Mutating a nanobody against a bacterial serine aminopeptidase S33 domain-containing protein

The surface covered by this nanobody consisted of a helix, nearby loops and a little strand on a bacterial serine aminopeptidase S33 domain-containing protein. It presented a mixture of nonpolar and charged side chains.

Target sequence: MNSRKKRTLMQKTVIFCLAFLHVLGMAKQTNAANREINTDSMLFQEVIIELAGTAATEAHYFAGKKNRGVILAPGAMFSKESWHFLAARLQDLEISSLALDSGSTPDLLNSIAFLKTKGVHKIAVVGASAGGAGVLSTLRDTPDPLVDRVVLLAPAGGIPLQNSTMKKLFIVAEDDMISSSAEVYKLYKSSSDPKLYREFKGSDHAQRLFESEEKENIIQLIIDFIQN

Starting nanobody: QVKLEESGGGSVQAGGSLRLSCAASGHIDSVFFKGWFRQVPGKEREGVARIITSDGSTWYADSVRDRFTISQDNAKNTVYLQMNSLKLEDTAIYYCTLELVYDRSRGRFYDVWGQGTQVTVSS

Backbone model:
Amino acid sequence: MNSRKKRTLMQKTVIFCLAFLHVLGMAKQTNAANREINTDSMLFQEVIIELAGTAATEAHYFAGKKNRGVILAPGAMFSKESWHFLAARLQDLEISSLALDSGSTPDLLNSIAFLKTKGVHKIAVVGASAGGAGVLSTLRDTPDPLVDRVVLLAPAGGIPLQNSTMKKLFIVAEDDMISSSAEVYKLYKSSSDPKLYREFKGSDHAQRLFESEEKENIIQLIIDFIQN
Amino acid sequence: QVKLEESGGGSVQAGGSLRLSCAASGHIDSVFFKGWFRQVPGKEREGVARIITSDGSTWYADSVRDRFTISQDNAKNTVYLQMNSLKLEDTAIYYCTLELVYDRSRGRFYDVWGQGTQVTVSS
């Protein structure tokens, strides 16, 4: 393949990718508007988010009017739909949120950028299990934090957070068999202030805690932490 | 280390205009957003305007829309805020920001904030 054909193919590829992104963006905006879910208490849009040079992120965007926003990163066995109940509660308080399928660094960075395009500048992240480990990895050791609140729901490993301007909340079940309370407590102890640790009775892992009798207490704890 | 230097603040009569400038110095591989925030003493810092570095797309707070214009000069790593039809409620400390800054040597993203410049609008 000669250099002229190679250049032409690359030029067509770039134009196709840009045109595809533009058409896909327009189609997703149209599909998001057409897919506005008619529930009594919930309205969200399906969005595709791409920060240049990264893989795209598919998310459910729950718009609010406050400059507080929340990123919801699930455990490996869960998807963005598993966060709809909390996203709806946040939206009732006019707090925007993005429900994700993972807590990967690209997904978290794309989500931060997306919320900033919507005028949000106070960003919190809730990361469960594997999503919690992703949050810890993404936010480690930054002098100016990308977010101001972090909620770690039974994080499945990770390293401690040392930034002192970022508030941290660690939540775990006393008898969690996947992310032991002893290991989560060690992460909490090794992380810098300001930080909080809350342990709940039972053995429910991460997002399974929202299927327990503690559901409303945990939701309220998270909401109070994000707002204050 | 990246440093931000704001200029152009000061005192002006209501209805007047000011132009804020913010020059970035230091090593930057890329910057996703440039922006302006403001803070009235005793209140929380609020966003005023953002511009996406790559395509120039803008966002404005409702309170300043149609009166303020954000612009950039990427060759100089500079962001501007043109403030027209100033009101008493625009009195605040104005902060320049660079957001989602990438530094290849650190291998991560972070935000940078300026020291702030005072804008005072009098009747």
């Amino acid at each position: 393949m000669n250099s002229r054909k190679k250049r032409t193919l690359m030029q067509k590829t770039v134009i196709f990718c840009l045109a595809f992104l533009h058409v896909l963006g327009m189609a997703k905006q149209t599909n998001a508007a057409n897919r506005e879910i008619n529930t009594d208490s919930m309205l969200f849009q399906e969005v595709i988010i791409e920060l240049a040079g990264t893989a795209a992120t598919e998310a459910h965007y729950f718009a609010g009017k406050k400059n507080r926003g929340v990123i919801l990163a699930p455990g490996a066995m869960f998807s963005k739909e598993s966060w709809h109940f909390l996203a709806a509660r946040l939206q009732d308080l006019e707090i925007s949120s993005l429900a994700l399928d993972s807590g990967s660094t690209p997904d978290l960075l794309n989500s931060i950028a997306f919320l900033k395009t919507k005028g949000v500048h106070k960003i919190a992240v809730v990361g469960a299990s594997a999503g919690g480990a992703g949050v810890l990895s993404t936010l480690r050791d930054t002098p100016d934090p990308l977010v101001d609140r972090v909620v770690l729901l039974a994080p499945a490993g990770g390293i401690p957070l040392q930034n002192s301007t970022m508030k941290k909340l660690f939540i775990v079940a006393e008898d969690d068999m996947i992310s032991s309370s002893a290991e989560v407590y060690k992460l909490y102890k090794s992380s810098s202030d300001p930080k909080l640790y809350r342990e709940f009775k039972g053995s429910d892992h991460a997002q399974r805690l929202f299927e327990s009798e503690e559901k409303e207490n945990i939701i309220q704890l998270i909401i109070d932490f994000i707002q204050n | 280390q990246v440093k931000l230097e704001e200029s152009g603040g000061g005192s002006v009569q209501a209805g007047g205009s000011l132009r804020l400038s913010c020059a970035a110095s230091g090593h930057i591989d890329s910057v996703f957003f440039k922006g302006w925030f403001r803070q009235v003493p005793g209140k929380e810092r609020e966003g005023v305007a953002r511009i996406i570095t790559s395509d120039g797309s803008t966002w404005y707070a409702d309170s300043v829309r149609d009166r303020f214009t954000i612009s950039q000069d990427n060759a100089k790593n500079t962001v501007y805020l043109q403030m027209n039809s100033l009101k008493l409620e625009d009195t605040a400390i104005y902060y320049c920001t660079l957001e989602l800054v990438y530094d290849r040597s650190r291998g991560r993203f972070y935000d940078v904030w300026g020291q702030g410049t005072q804008v005072t609008v009098s009747s």

Residues are numbered sequentially along each chain, not by an antibody scheme. All structures were predicted, and each outcome came from comparing computed interfaces rather than from measurement. Every candidate was made from the best design so far, called the parent, and judged against it.

In the starting model, binder residues R50, E99 and D111 gathered around target K116 on the helix. Binder F32, F33, L100 and F109 lay against the helix and its neighboring loops, while the nanobody framework reached target H121 and K122.

Candidate 1. R50K with E99Y underperformed the parent in silico. Binder R50, in CDR2, had hydrogen-bonded to the backbone of target K116 and V120, and E99, in CDR3, had formed a salt bridge with K116. The candidate could not be placed reliably on the target. Lysine offers fewer hydrogen-bonding options than arginine and tyrosine lacks a negative charge, so either mutation could have been responsible.

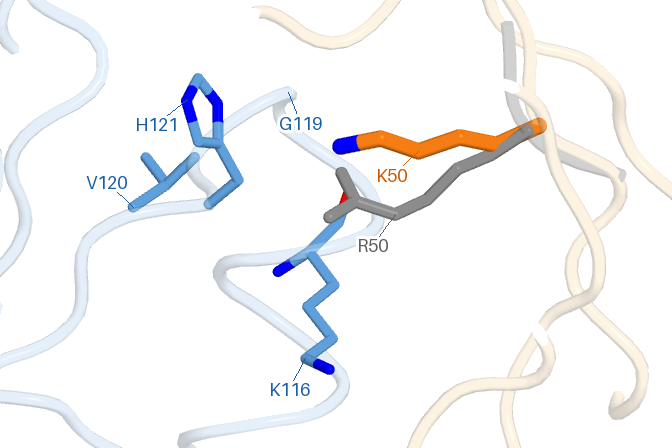
R50K laid onto the parent's pose near target K116, V120 and H121, with the old side chain gray, the new one orange and target residues blue. Here and below, any dashes link polar atoms that lie close in one sampled model; the discussion ignores those that don't recur across predictions.

Candidate 2. Combining F33S and Y102W gave a design that underperformed in silico. The ring of binder F33, in CDR1, had rested on target A113, K116 and T117, whereas Y102, in CDR3, had no consistent partner. No dependable pose emerged. Replacing the ring with a small polar group was the likelier cause, although the mutations were not separated.

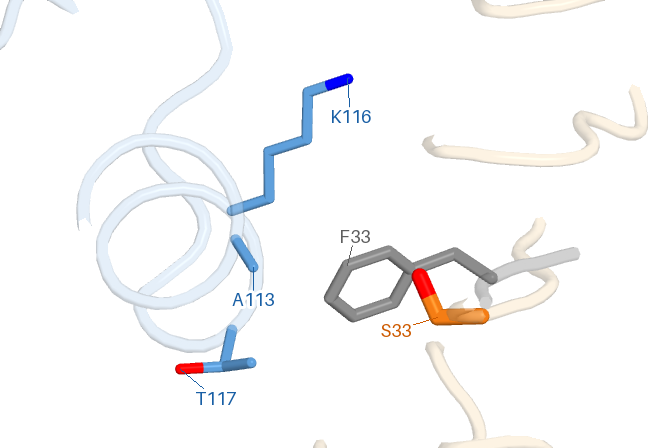
F33S beside target A113, K116 and T117.

Candidate 3. With E99R and D111N, the nanobody underperformed its parent in silico. Both acidic CDR3 residues had made salt bridges to target K116, and the pose became uncertain without them. One charge was reversed and the other removed, which probably left the lysine in unfavorably positive surroundings.

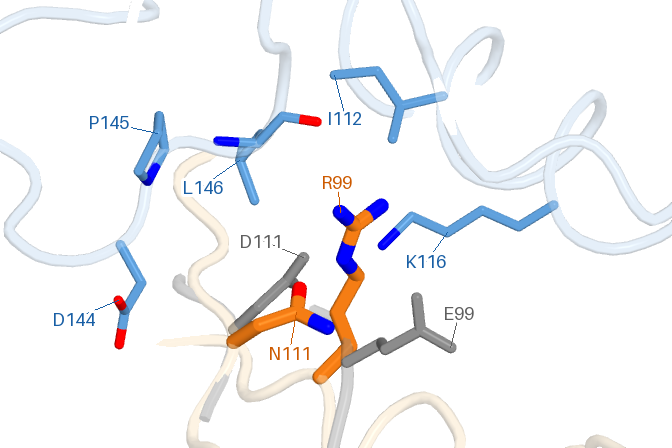
E99R and D111N overlaid on the parent's pose, with target I112, K116 and D144.

Candidate 4. G107D, in CDR3, outperformed the parent in silico and was carried forward. Neither glycine nor aspartate touched the target consistently. The pose shifted, bringing binder F32 onto target A113 and costing binder R108 its hydrogen bond and packing with target D141. These contacts did not clearly explain the gain; replacing a flexible glycine may have changed the loop's preferred shape.

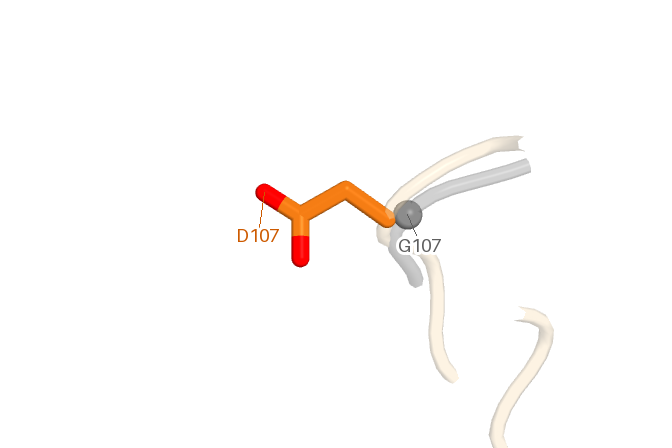
G107D, with no target residue near enough to be drawn.

Candidate 5. The single mutation D111R underperformed by a wide margin in silico. Binder D111 had paired with target K116, and the arginine version found no convincing placement. Repulsion between two positive groups was a plausible reason. Together with candidate 3, this suggested that the position needed its negative charge.

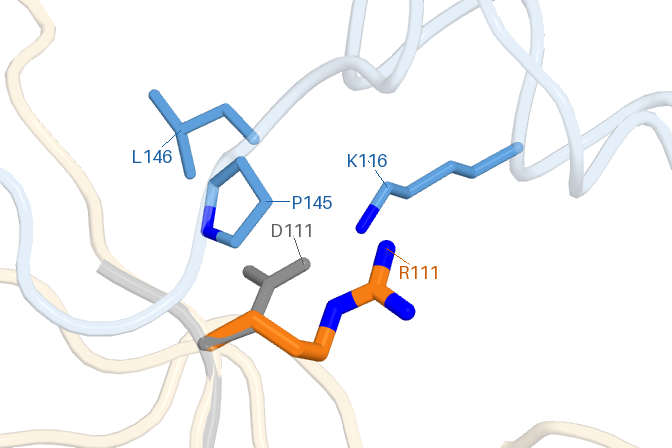
D111R superimposed on the parent's pose beside target K116, P145 and L146.

Candidate 6. R50K, now on its own, greatly underperformed in silico. The parent's arginine had lain against target K116 and hydrogen-bonded to the backbone of K116 and V120; with lysine, the complex was poorly defined. Because the positive charge was preserved, the important feature was probably arginine's broad, flat guanidinium group, which can reach several acceptors at once.

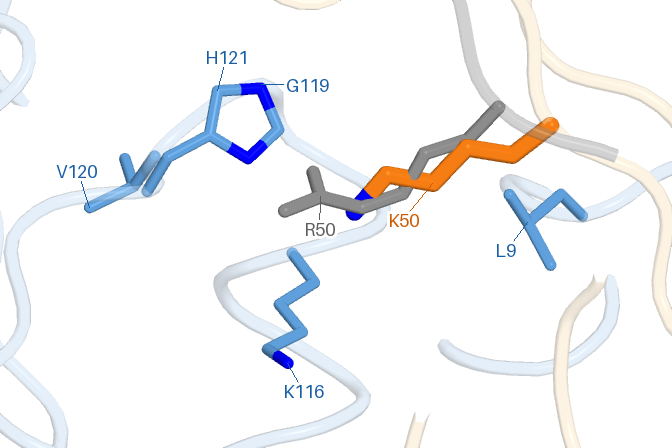
R50K among target K116, G119, V120 and H121.

Candidate 7. Pairing L100D with F109Y, both in CDR3, led to severe underperformance in silico. Binder L100 had nestled against target I112, A113 and L146, and binder F109 against target L109. The new contacts could not be read with confidence. Burying a carboxylate in a nonpolar patch is costly, making L100D the stronger suspect, though the tyrosine hydroxyl may also have contributed.

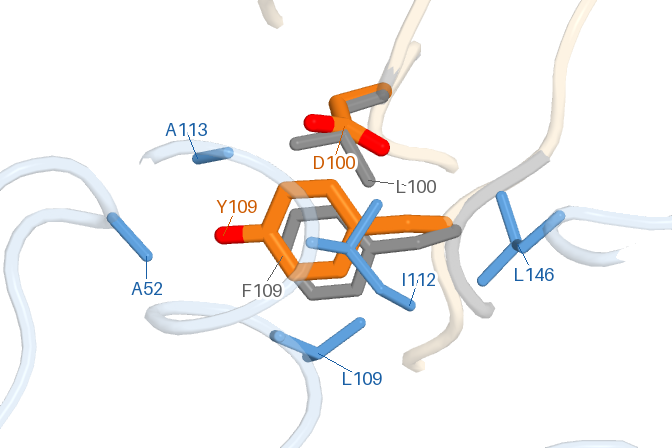
L100D and F109Y laid onto the parent's pose, with target L109, I112, A113 and L146.

Candidate 8. F32Y with F109W outperformed the parent by a large margin in silico, and both were kept. Binder Y32 still touched target L51 and A113, and W109 still met target L109. As the pose adjusted, binder Y110 settled against target T142, and binder D111 gained a backbone-to-backbone hydrogen bond with target D144. The larger aromatic side chains may have seated the loops better, but neither could be credited alone.

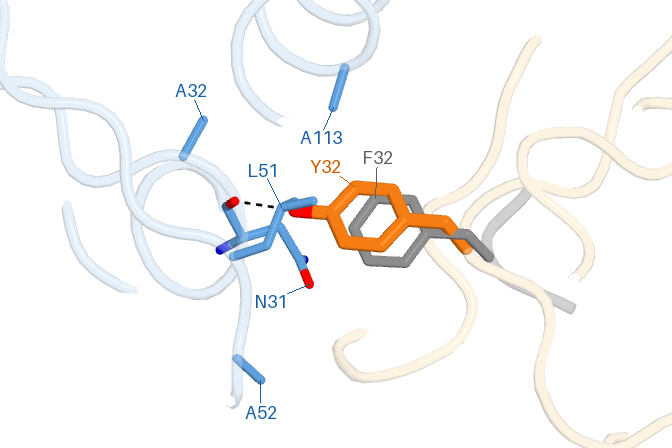
F32Y near target L51, A52 and A113.

Candidate 9. The design carrying Y32E and S54W underperformed heavily in silico. Binder Y32 had covered target L51 and A113, while S54, in CDR2, had made no lasting contact. No trustworthy pose was obtained. Glutamate probably suited those nonpolar partners poorly, although a bulky tryptophan could also have disturbed the fit.

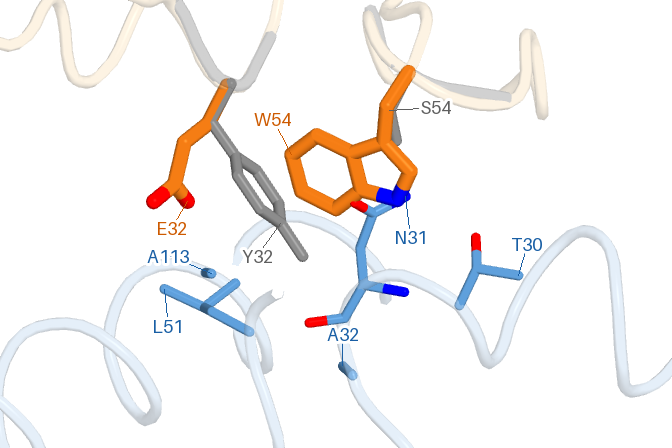
Y32E and S54W overlaid on the parent's pose, with target N31, L51 and A113.

Candidate 10. Y32V and I52Y together outperformed in silico and defined the next parent. Binder V32 only grazed target L51, A52 and A113, giving up the tyrosine's closer packing. In CDR2, binder I52 had merely brushed target T117, but Y52 lay against target L51 and hydrogen-bonded to its backbone. The shifted pose also brought binder W109 onto target T105. Position 52 appeared to take over the hold on L51, though neither mutation was tested alone.

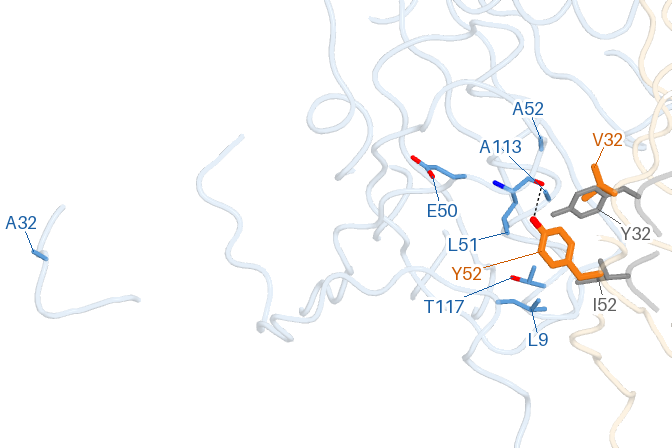
Y32V and I52Y with target L51, A52, A113 and T117.

Candidate 11. F33H markedly underperformed the parent in silico. Phenylalanine had spanned target A113, K116 and T117, and histidine left the nanobody without a reliable placement. A smaller, more polar ring was apparently a poor match for this face of the helix.

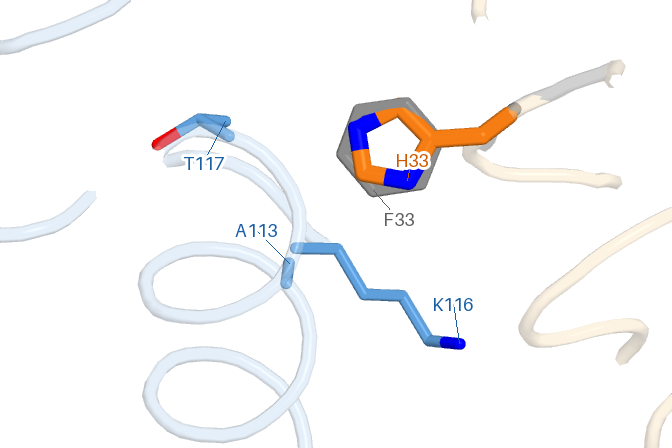
F33H superimposed on the parent's pose against target A113, K116 and T117.

Candidate 12. F33Y plus Y52H also underperformed greatly in silico. Binder Y33 kept its packing with target A113 and K116 and added a hydrogen bond to the A113 backbone, but lost T117. Binder H52 retained the backbone hydrogen bond to target L51 without the packing. As the pose moved, binder V32 gained target A52 and binder W109 left target T105. The extra hydrogen bond seemingly did not repay the lost nonpolar contact, with either mutation possibly at fault.

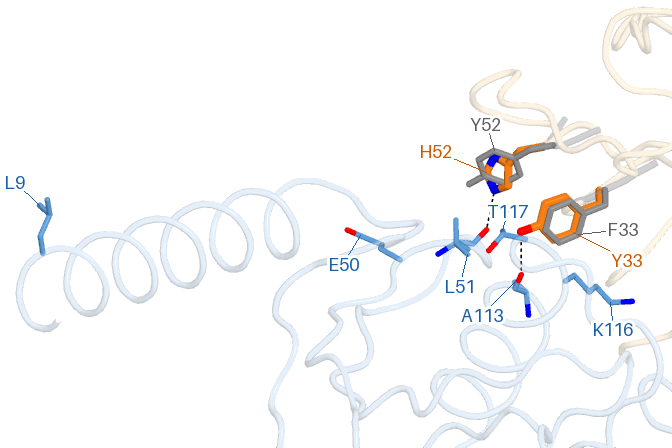
F33Y and Y52H beside target L51, A113, K116 and T117.

Candidate 13. Introducing D55M and S57Q into CDR2 made the design underperform sharply in silico. Neither position engaged the target steadily, before or after. Yet the pose shifted, breaking the hydrogen bond from binder Y52 to target L51 and separating binder W109 from target T105. The harm was presumably indirect, perhaps through the shape of CDR2.

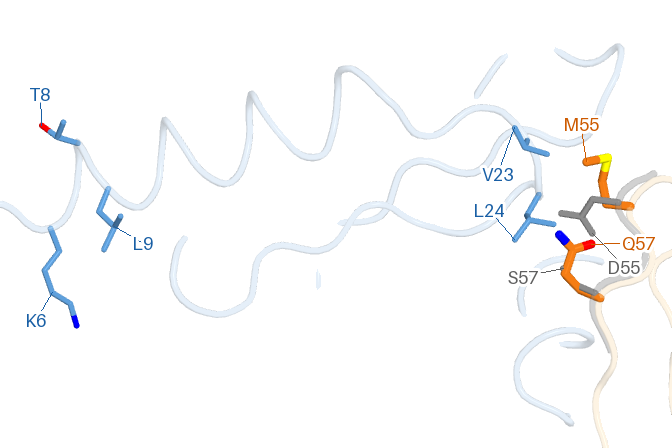
D55M and S57Q with target K6, T8, L9, V23 and L24.

Candidate 14. L100G alone underperformed the parent by far in silico. The leucine had contacted target I112, A113, K116 and L146, and no settled pose remained without it. Glycine would leave a gap and loosen the loop. This agreed with candidate 7 in suggesting a need for nonpolar bulk here.

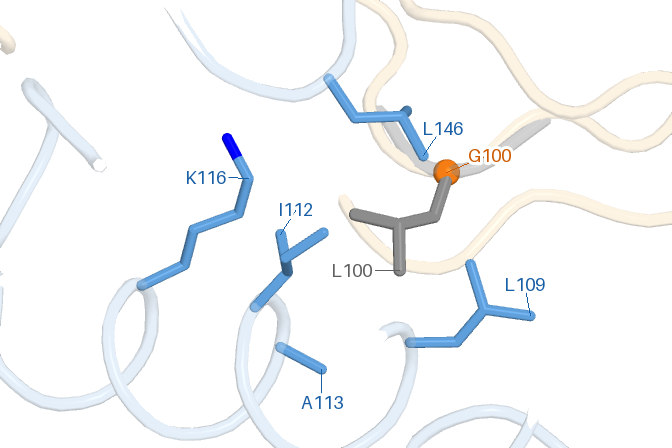
L100G laid onto the parent's pose among target I112, A113, K116 and L146.

Candidate 15. W59Y with R106I roughly matched the parent in silico and was not adopted. Binder W59, in CDR2, had rested on target G119 and H121, whereas Y59 met T117. Binder position 106 had no regular partner in either form. In the altered pose, binder D107 gained a backbone hydrogen bond with target R140, while binder R108 lost the packing on target D141 that it had regained by this stage. The gains and losses may have cancelled.

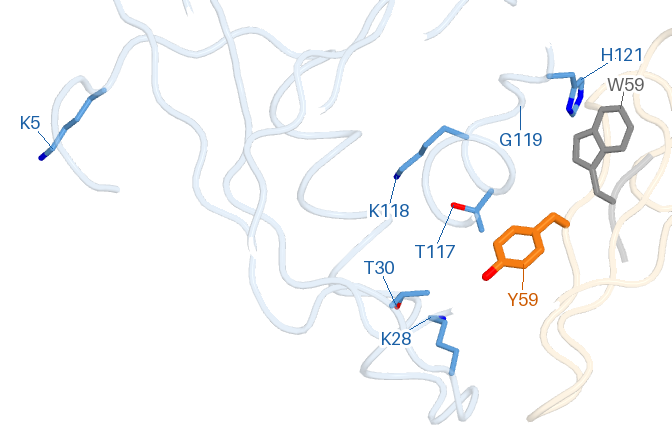
W59Y near target T117, G119 and H121.

Candidate 16. Y110P and D111G produced a large underperformance in silico. Binder Y110 had leaned on target P143, and D111 had supplied both a salt bridge to target K116 and a backbone hydrogen bond with target D144. The candidate's placement was uncertain. Losing the ring and the charge could account for this, as could distortion of CDR3 by adjacent proline and glycine.

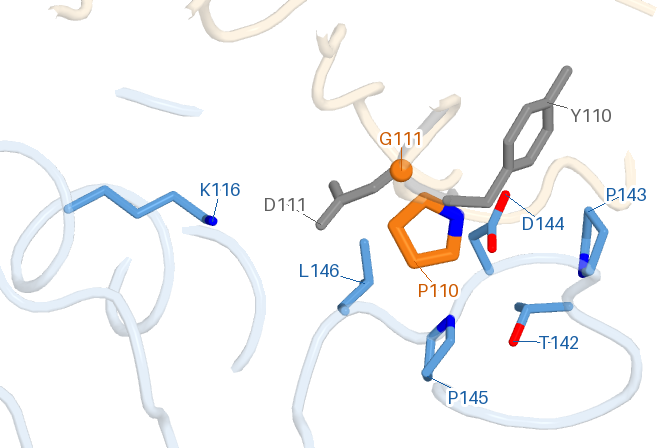
Y110P and D111G overlaid on the parent's pose, with target K116, P143 and D144.

The best design overall was candidate 10, which far outperformed the starting nanobody in silico. It differed from the start by F32V, I52Y, G107D and F109W.

Final sequence: QVKLEESGGGSVQAGGSLRLSCAASGHIDSVVFKGWFRQVPGKEREGVARIYTSDGSTWYADSVRDRFTISQDNAKNTVYLQMNSLKLEDTAIYYCTLELVYDRSRDRWYDVWGQGTQVTVSS

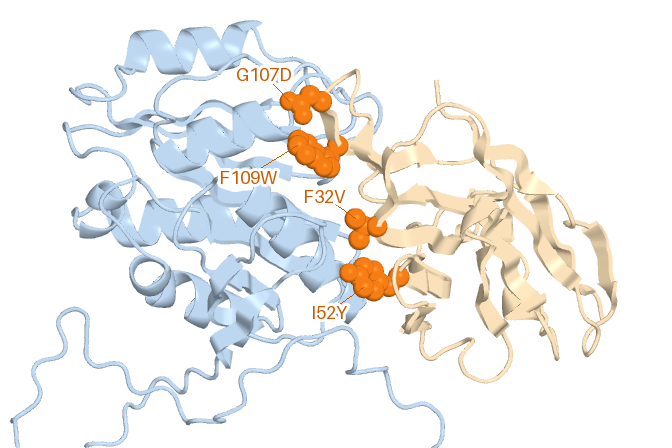
The whole final complex, with the target pale blue, the binder pale orange and the side chains that differ from the start as orange spheres.

The predictions favored a binder built around target K116, with acidic side chains at binder positions 99 and 111 to pair with its charge and arginine at 50 to reach its backbone. Along the same helix, they favored phenylalanine at binder position 33 and leucine at 100. Tryptophan at 109, against target T105 and L109, and tyrosine at 52, against target L51, belonged to the best interface, although each arrived alongside a mutation at 32. That binder position accommodated phenylalanine, tyrosine or valine, and aspartate at 107 helped without a steady contact.

The predictions disfavored designs that removed or reversed the charges facing target K116, put acids against nonpolar patches, or made binder positions 33 and 100 smaller or more polar. Even conservative swaps such as R50K, and mutation of the non-contacting binder pair D55 and S57, carried a large predicted cost.